# Editing a minibinder against MurD

The target is the bacterial enzyme MurD.

Target sequence: MERIRGVDGVLFVNDSKATNAEAAAPALAAYPRIRWIVGGQAKTRELGETAKSLSHVVKAYTIGEAGPMFAALLGEAGVDVAECETLEKATKCAAEDSQAGDTILLSPAAASFDQFKDFEDRGDAFKRLVGEL

Starting binder: HYYDYFREFIRNLYYLLLRLADLIPDPERRRRFNRLIEYYINALYDIVNELERRYRREERRHGGGGGFFGRR

Predicted complex (target, then binder):
Amino acid sequence: MERIRGVDGVLFVNDSKATNAEAAAPALAAYPRIRWIVGGQAKTRELGETAKSLSHVVKAYTIGEAGPMFAALLGEAGVDVAECETLEKATKCAAEDSQAGDTILLSPAAASFDQFKDFEDRGDAFKRLVGEL
Amino acid sequence: HYYDYFREFIRNLYYLLLRLADLIPDPERRRRFNRLIEYYINALYDIVNELERRYRREERRHGGGGGFFGRR
């Protein structure tokens, strides 16, 4: 987990290496009010260990090929969801929605290959987008 | 169950491989290795999840027959 910046009490966290649900779960447990950017390439129709920390999730912003799958699963679990399709839109929407005490978390629980070269490319893109806010 | 243990093992293996890749000083080579790690770890996840789906499907076929009105 990489803390990128804090702006007006909003924390931005890059956890792009979280390419599956088991890898994403620690970040969801670590922060109390999460605006969760989730999605990418995933074939597993389950939340896995991330399900244990959904009470920390204020809103999910789904992206990528698995975005509709995550939106359905999270919606059924009672999580507020915005389907953003792209990391750019998800980052902008999460920032616009945010308030002091929120963490905007890229912990995608999915592989990056649908929209990015690899998870480092996805993380670099997130850092650039956050810098442009 | 066994499938939960397999997923936990795959997660631990993933983080170990990422830590080993961090020892590579050339950033381009490190990124290539991280890409391979991402690919193979997700493939292992897909395999474990597919085996669990097959196990649960087979369990329903055999477990669902008890106590039903037989035709034989």
């Amino acid at each position: 987990m990489e803390r990128i910046r804090g702006v007006d009490g909003v924390l931005f966290v890059n956890d792009s290496k979280a390419t599956n649900a088991e890898a994403a779960a620690p970040a969801l447990a670590a922060y109390p009010r999460i605006r969760w950017i989730v999605g990418g390439q995933a074939k597993t129709r389950e939340l896995g260990e991330t399900a244990k920390s959904l009470s920390h999730v204020v809103k999910a912003y789904t992206i990528g090929e698995a975005g509709p799958m995550f939106a359905a699963l999270l919606g059924e679990a009672g999580v507020d969801v915005a389907e953003c399709e792209t990391l750019e839109k998800a980052t902008k929407c999460a920032a616009e929605d945010s308030q002091a005490g929120d963490t905007i978390l890229l912990s995608p629980a999915a592989a990056s290959f649908d929209q990015f070269k690899d998870f480092e490319d996805r993380g670099d893109a997130f850092k650039r987008l956050v810098g442009e806010l | 169950h066994y499938y939960d243990y397999f997923r936990e093992f795959i997660r631990n293996l993933y983080y170990l491989l990422l830590r080993l890749a961090d020892l590579i000083p050339d950033p381009e080579r490190r990124r290539r290795f991280n890409r391979l790690i991402e690919y193979y770890i997700n493939a292992l996840y897909d395999i474990v999840n597919e085996l669990e789906r097959r196990y649960r499907r087979e369990e329903r076929r055999h477990g669902g027959g008890g106590g039903f009105f037989g035709r034989r």

All structures and binding effects here come from computation, and none has been measured.

## E38->A

E38, on the binder's second helix, lies against target T19, F113 and F119. It hydrogen-bonds to S112 and to the backbones of S112 and F119.

Predicted affinity decreases sharply, and the model cannot place the binder reliably. Alanine's methyl group can make none of those hydrogen bonds, which probably anchor the complex.

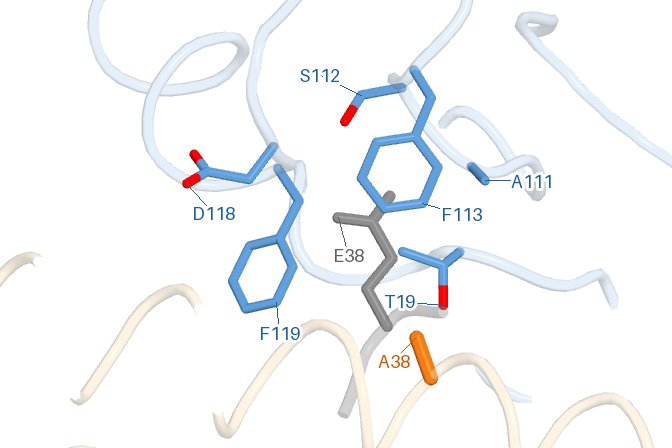
E38->A beside target T19, S112, F113 and F119, with the old side chain gray, the new one orange and target residues blue. Each close-up shows one of several predicted models, with close polar atoms joined by dashes; only those that persist from model to model count as bonds in the text.

## Y14->S, L18->M and E38->D

On the first helix, Y14 hydrogen-bonds to target T19 and the K17 backbone and touches A23, while L18 rests against target K17 and F119. E38 bonds to the S112 loop.

The variant scores far below the starting design, with no dependable binding mode. Serine and aspartate may both be too short for the original bonds, but the edits' effects cannot be separated.

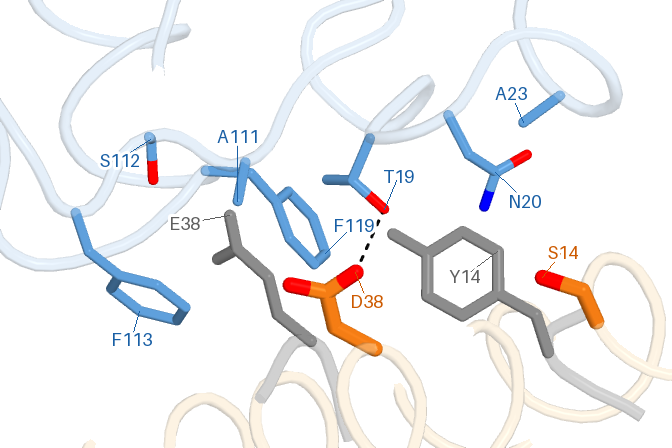
E38->D and Y14->S near target T19, A23, S112 and F119.

## N49->Y

N49, farther along the second helix, touches target T44 and hydrogen-bonds to it.

The modelled interaction gets stronger, so this variant becomes the parent sequence. Y49 gives up the hydrogen bond but lies against both T44 and E46 of the target. Covering more of this loop with a larger side chain seems to outweigh the lost bond.

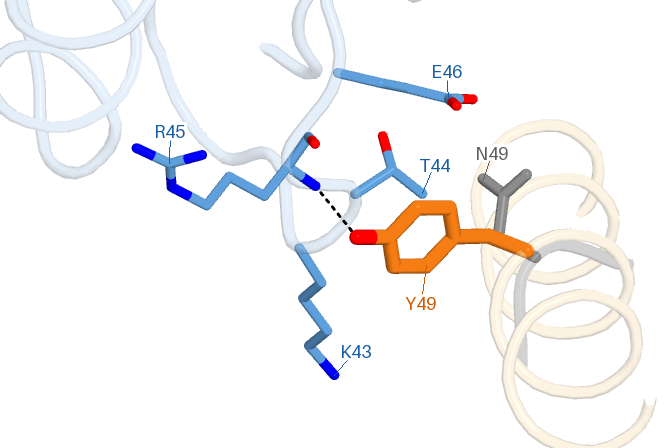
N49->Y beside target K43, T44, R45 and E46.

## E38->L

Leucine replaces the glutamate that touches target T19, F113 and F119 and bonds to the S112 loop.

By the score, the variant is far inferior to the parent sequence, and its placement is uncertain. The nearby phenylalanines might seem to invite a hydrophobic residue, but leucine would leave the loop's polar groups without a partner.

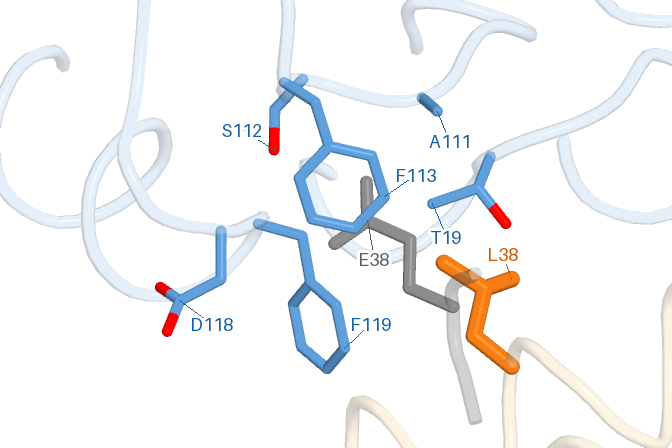
E38->L among target T19, S112, F113 and F119.

## E38->N

This edit puts a neutral amide in place of the carboxylate bonded to target S112 and the F119 backbone.

The modelled interaction gets much weaker, and no trustworthy complex emerges. Asparagine can hydrogen-bond, but it is shorter and uncharged, so polarity alone appears insufficient.

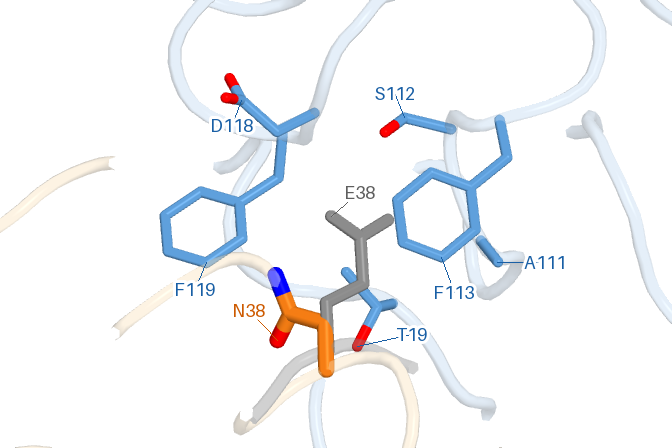
E38->N, overlaid on the parent's pose, near target T19, S112, F113 and F119.

## R7->L, L18->V and Y39->M

On the first helix, R7 grazes target E22 and L18 contacts F119. On the second, Y39 leans against target F113.

A large decrease in predicted affinity follows, with no settled position for the binder. Valine has less reach than leucine and methionine lacks tyrosine's ring, so contact with both phenylalanines may suffer. No edit can be blamed individually.

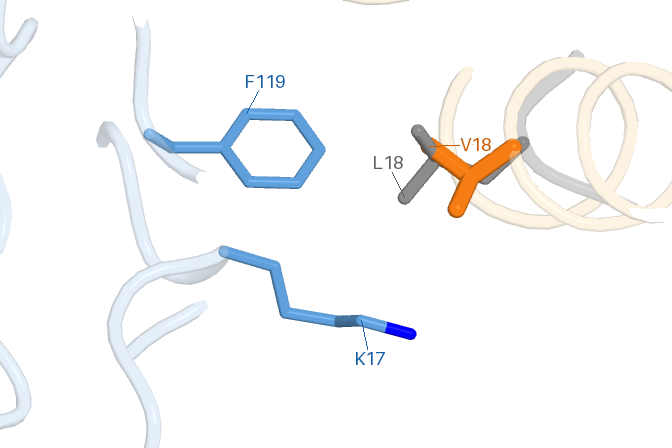
L18->V next to target K17 and F119.

## N34->I, R35->D and I41->T

All three sit on the second helix. N34 touches target F119 and hydrogen-bonds to E120. R35 contacts target F113 and forms a salt bridge with D118, while I41 only brushes target N20.

This combination scores far below the parent sequence and yields no reliable complex. Aspartate would face like-charged D118, and isoleucine cannot hydrogen-bond to E120. Either could contribute.

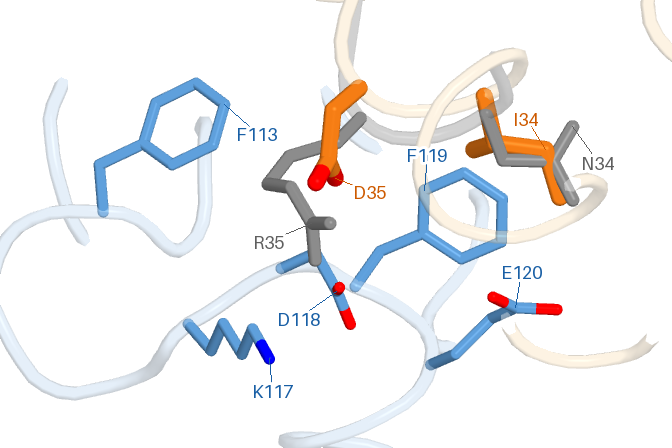
R35->D and N34->I, overlaid on the parent's pose, near target F113, D118, F119 and E120.

## R11->A, Y45->F and R53->E

R11, on the first helix, rests against target E22. On the second helix, Y45 contacts target N20 and E22, and R53 has no consistent partner on MurD.

Predicted affinity increases, and all three edits enter the parent sequence. A11 and F45 touch the same residues as their predecessors, and E53 still has no steady partner. The contacts therefore don't explain the gain, though they suggest that the charge at 11 and the hydroxyl at 45 are dispensable.

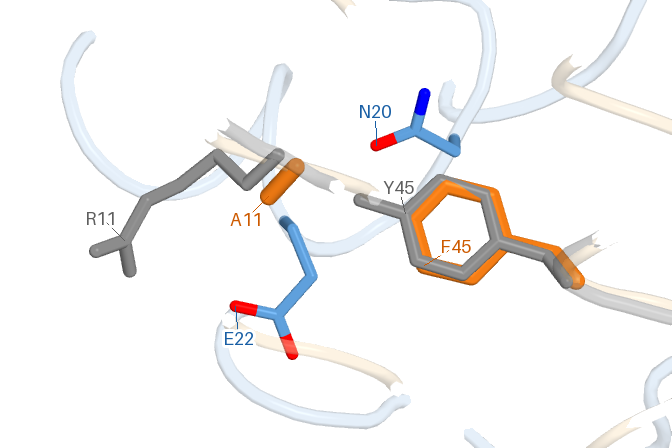
Y45->F and R11->A beside target N20 and E22.

## E38->F

In the current parent sequence, E38 touches target T19, A111, F113 and F119 and keeps its bonds to the S112 loop.

With phenylalanine, the modelled interaction is much weaker and the binding mode unresolved. The ring cannot replace the carboxylate's hydrogen bonds, and it may also crowd the site.

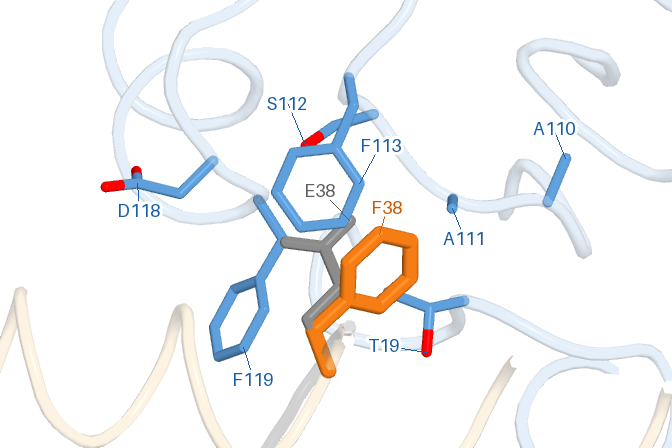
E38->F, overlaid on the parent's pose, among target T19, A111, S112, F113 and F119.

## Y14->N, R35->G and E53->R

Y14 bonds to target T19 and the K17 backbone and touches A23. R35 contacts target F113 and pairs with D118. E53 has no lasting target contact.

The variant is inferior by the score, though the binder still docks. N14 only skims target N20 and A23, G35 hardly reaches F113 or D118, and R53 finds no regular partner. Binder Y15 also loses A23, and Y49 loses target R45. Binder N42 gains a hydrogen bond to T19, while binder R19 approaches like-charged K17. The lost bonds at 14 and 35 plausibly account for the decline, in unknown shares.

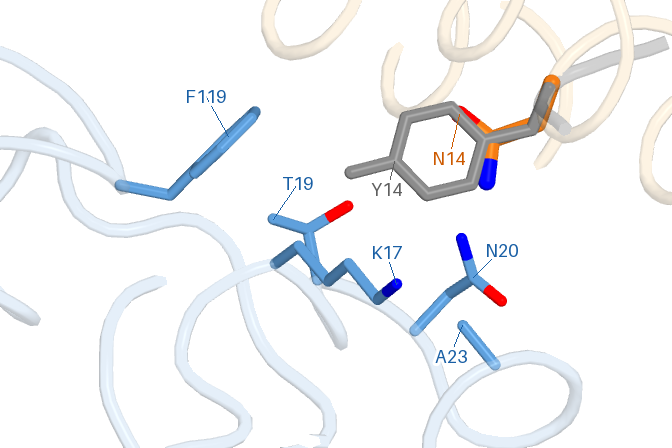
Y14->N near target K17, T19, N20 and A23.

## L18->I, R35->D and I41->H

L18 sits against target F119, R35 touches F113 and salt-bridges to D118, and I41 makes glancing contact with N20.

Predicted affinity decreases steeply, leaving the binder's position in doubt. Repulsion between D35 and target D118 is again a suspect, but altered branching at 18 or a ring at 41 could also interfere.

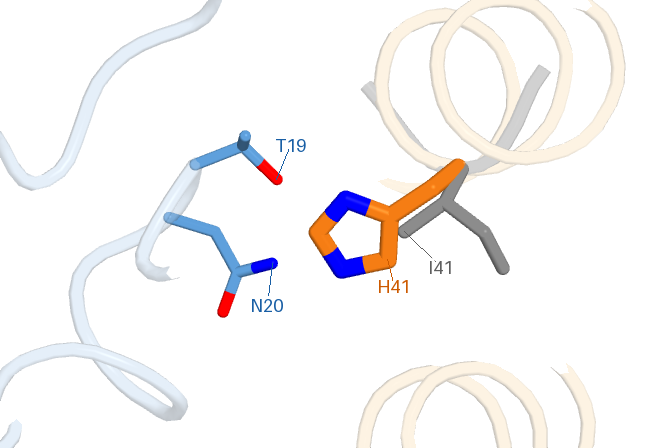
I41->H, overlaid on the parent's pose, beside target T19 and N20.

## F45->I

The ring of binder F45 lies against target N20 and E22.

Predicted affinity is essentially unchanged, and the parent sequence keeps F45. Isoleucine retains N20 but loses E22. Elsewhere, binder R7 gains a salt bridge to target E46, and Y14 and Y15 settle against T19 and K17, respectively. Position 45 apparently does not require an aromatic ring.

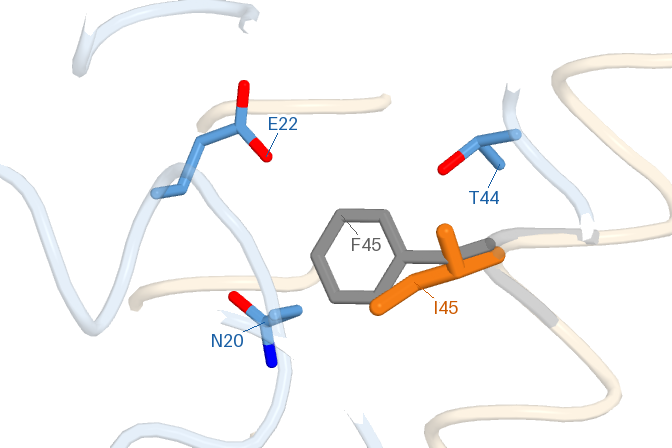
F45->I near target N20, E22 and T44.

## R56->E

R56, late in the second helix, forms a salt bridge with target E46.

The variant scores about level with the parent sequence and is not carried forward. E56 has no stable target contact, but binder R7 now pairs with E46. Either that compensates, or this peripheral salt bridge contributes little.

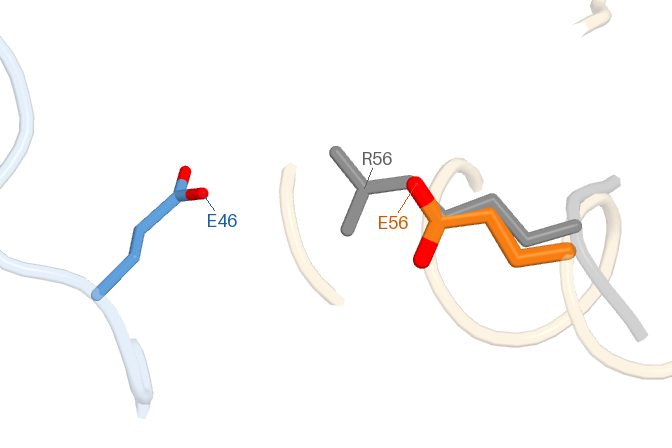
R56->E with target E46.

## E38->D

This time aspartate alone replaces the glutamate bonded to target S112 and the F119 backbone.

The score falls far below that of the parent sequence, and the model finds no convincing complex. Aspartate keeps the charge but is one methylene shorter, which suggests that the carboxylate needs glutamate's full reach. This edit could by itself explain the earlier result with Y14->S and L18->M.

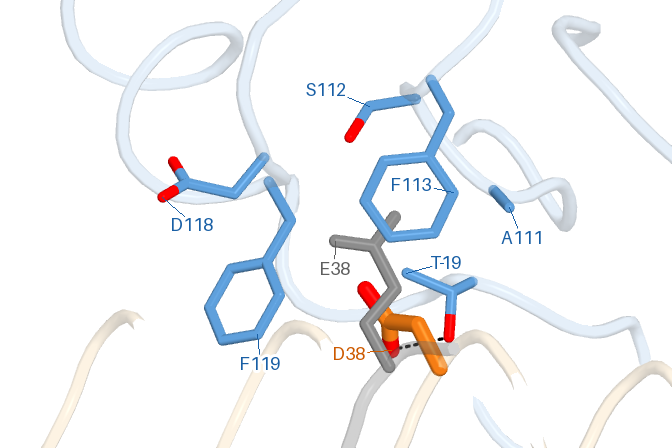
E38->D beside target T19, S112, F113 and F119.

## Y49->R

Binder Y49 now covers target T44, R45 and E46.

The modelled interaction stays about as strong, and Y49 is retained. R49 touches target K43 and hydrogen-bonds to its backbone, but sits near like-charged R45. Among other shifts, binder R31 loses a salt bridge to D118 and binder D46 leaves K43. Gains and losses may cancel, with either large side chain able to reach this loop.

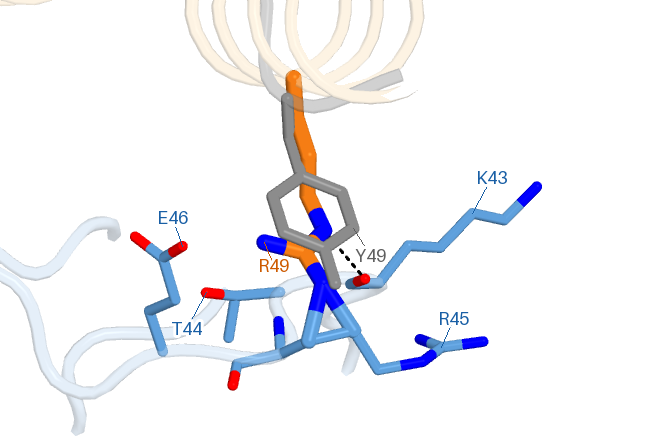
Y49->R beside target K43, T44, R45 and E46.

## N42->L

N42, one helical turn beyond binder E38, makes only faint contact with target T19 and A111.

This variant is superior by the score and becomes the parent sequence. L42 nestles against target Q41, A111 and F113, probably filling a partly nonpolar space that asparagine used poorly. Binder E53 also gains a salt bridge to target R45, and Y14 rests against T19. Against that, F45 loses E22, Y49 loses E46, and binder D4 nears like-charged E46.

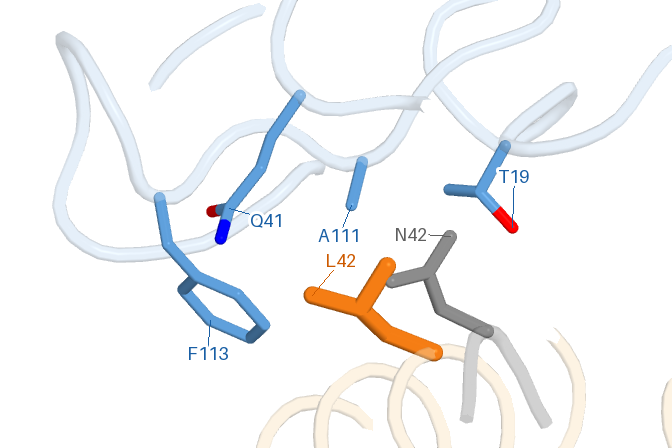
N42->L among target T19, Q41, A111 and F113.

## E38->S

E38 now contacts target T19, A111, F113, D118 and F119, with its hydrogen bonds to the S112 loop intact.

Serine brings a large decrease in predicted affinity, and the binder has no well-defined placement. Its hydroxyl is probably too close to the helix to reach the groups that glutamate binds.

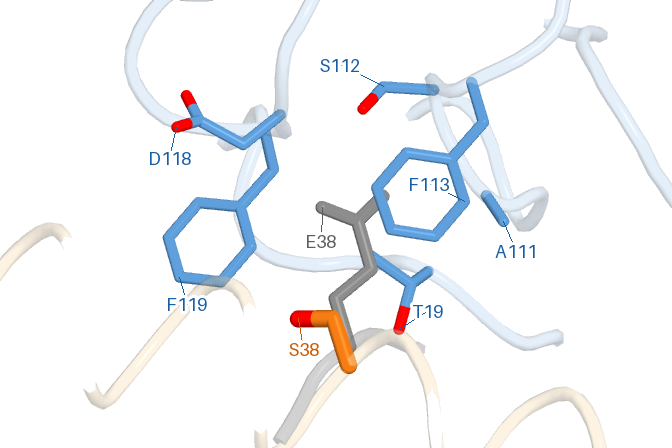
E38->S, overlaid on the parent's pose, near target T19, S112, F113 and F119.

## The resulting design

The best design carries R11->A, N42->L, Y45->F, N49->Y and R53->E. It scores far above the starting binder, and its interface is predicted with confidence.

Final sequence: HYYDYFREFIANLYYLLLRLADLIPDPERRRRFNRLIEYYILALFDIVYELEERYRREERRHGGGGGFFGRR

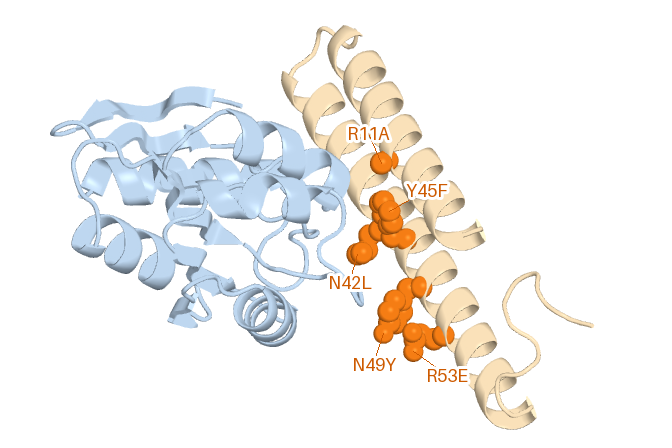
The final complex, with MurD pale blue, the binder pale orange and side chains that differ from the start as orange spheres.

## What MurD wants from a binder

Above all, the predictions favor glutamate at binder position 38, hydrogen-bonded to target S112 and the backbones of S112 and F119. Every replacement tried, including aspartate, sharply lowers predicted affinity.

Around that anchor, they favor leucine at 42, against target Q41, A111 and F113. They also favor a large side chain at 49 for the target loop around T44, where tyrosine outscores asparagine and arginine roughly matches tyrosine.

The predictions support keeping Y14 bonded to target K17 and T19, L18 and Y39 against F119 and F113, and N34 bonded to E120. The same goes for R35 facing D118, where an acidic residue is best avoided. These positions were only edited in combination, so their individual importance is less certain. Binder R31, never edited, adds salt bridges to target D118, E120 and D124.

The edges look more forgiving: alanine is accepted at 11, phenylalanine or isoleucine at 45, and either charge at 56. The predictions favor exploring there while preserving the side chains that reach the target's loop from S112 to F119.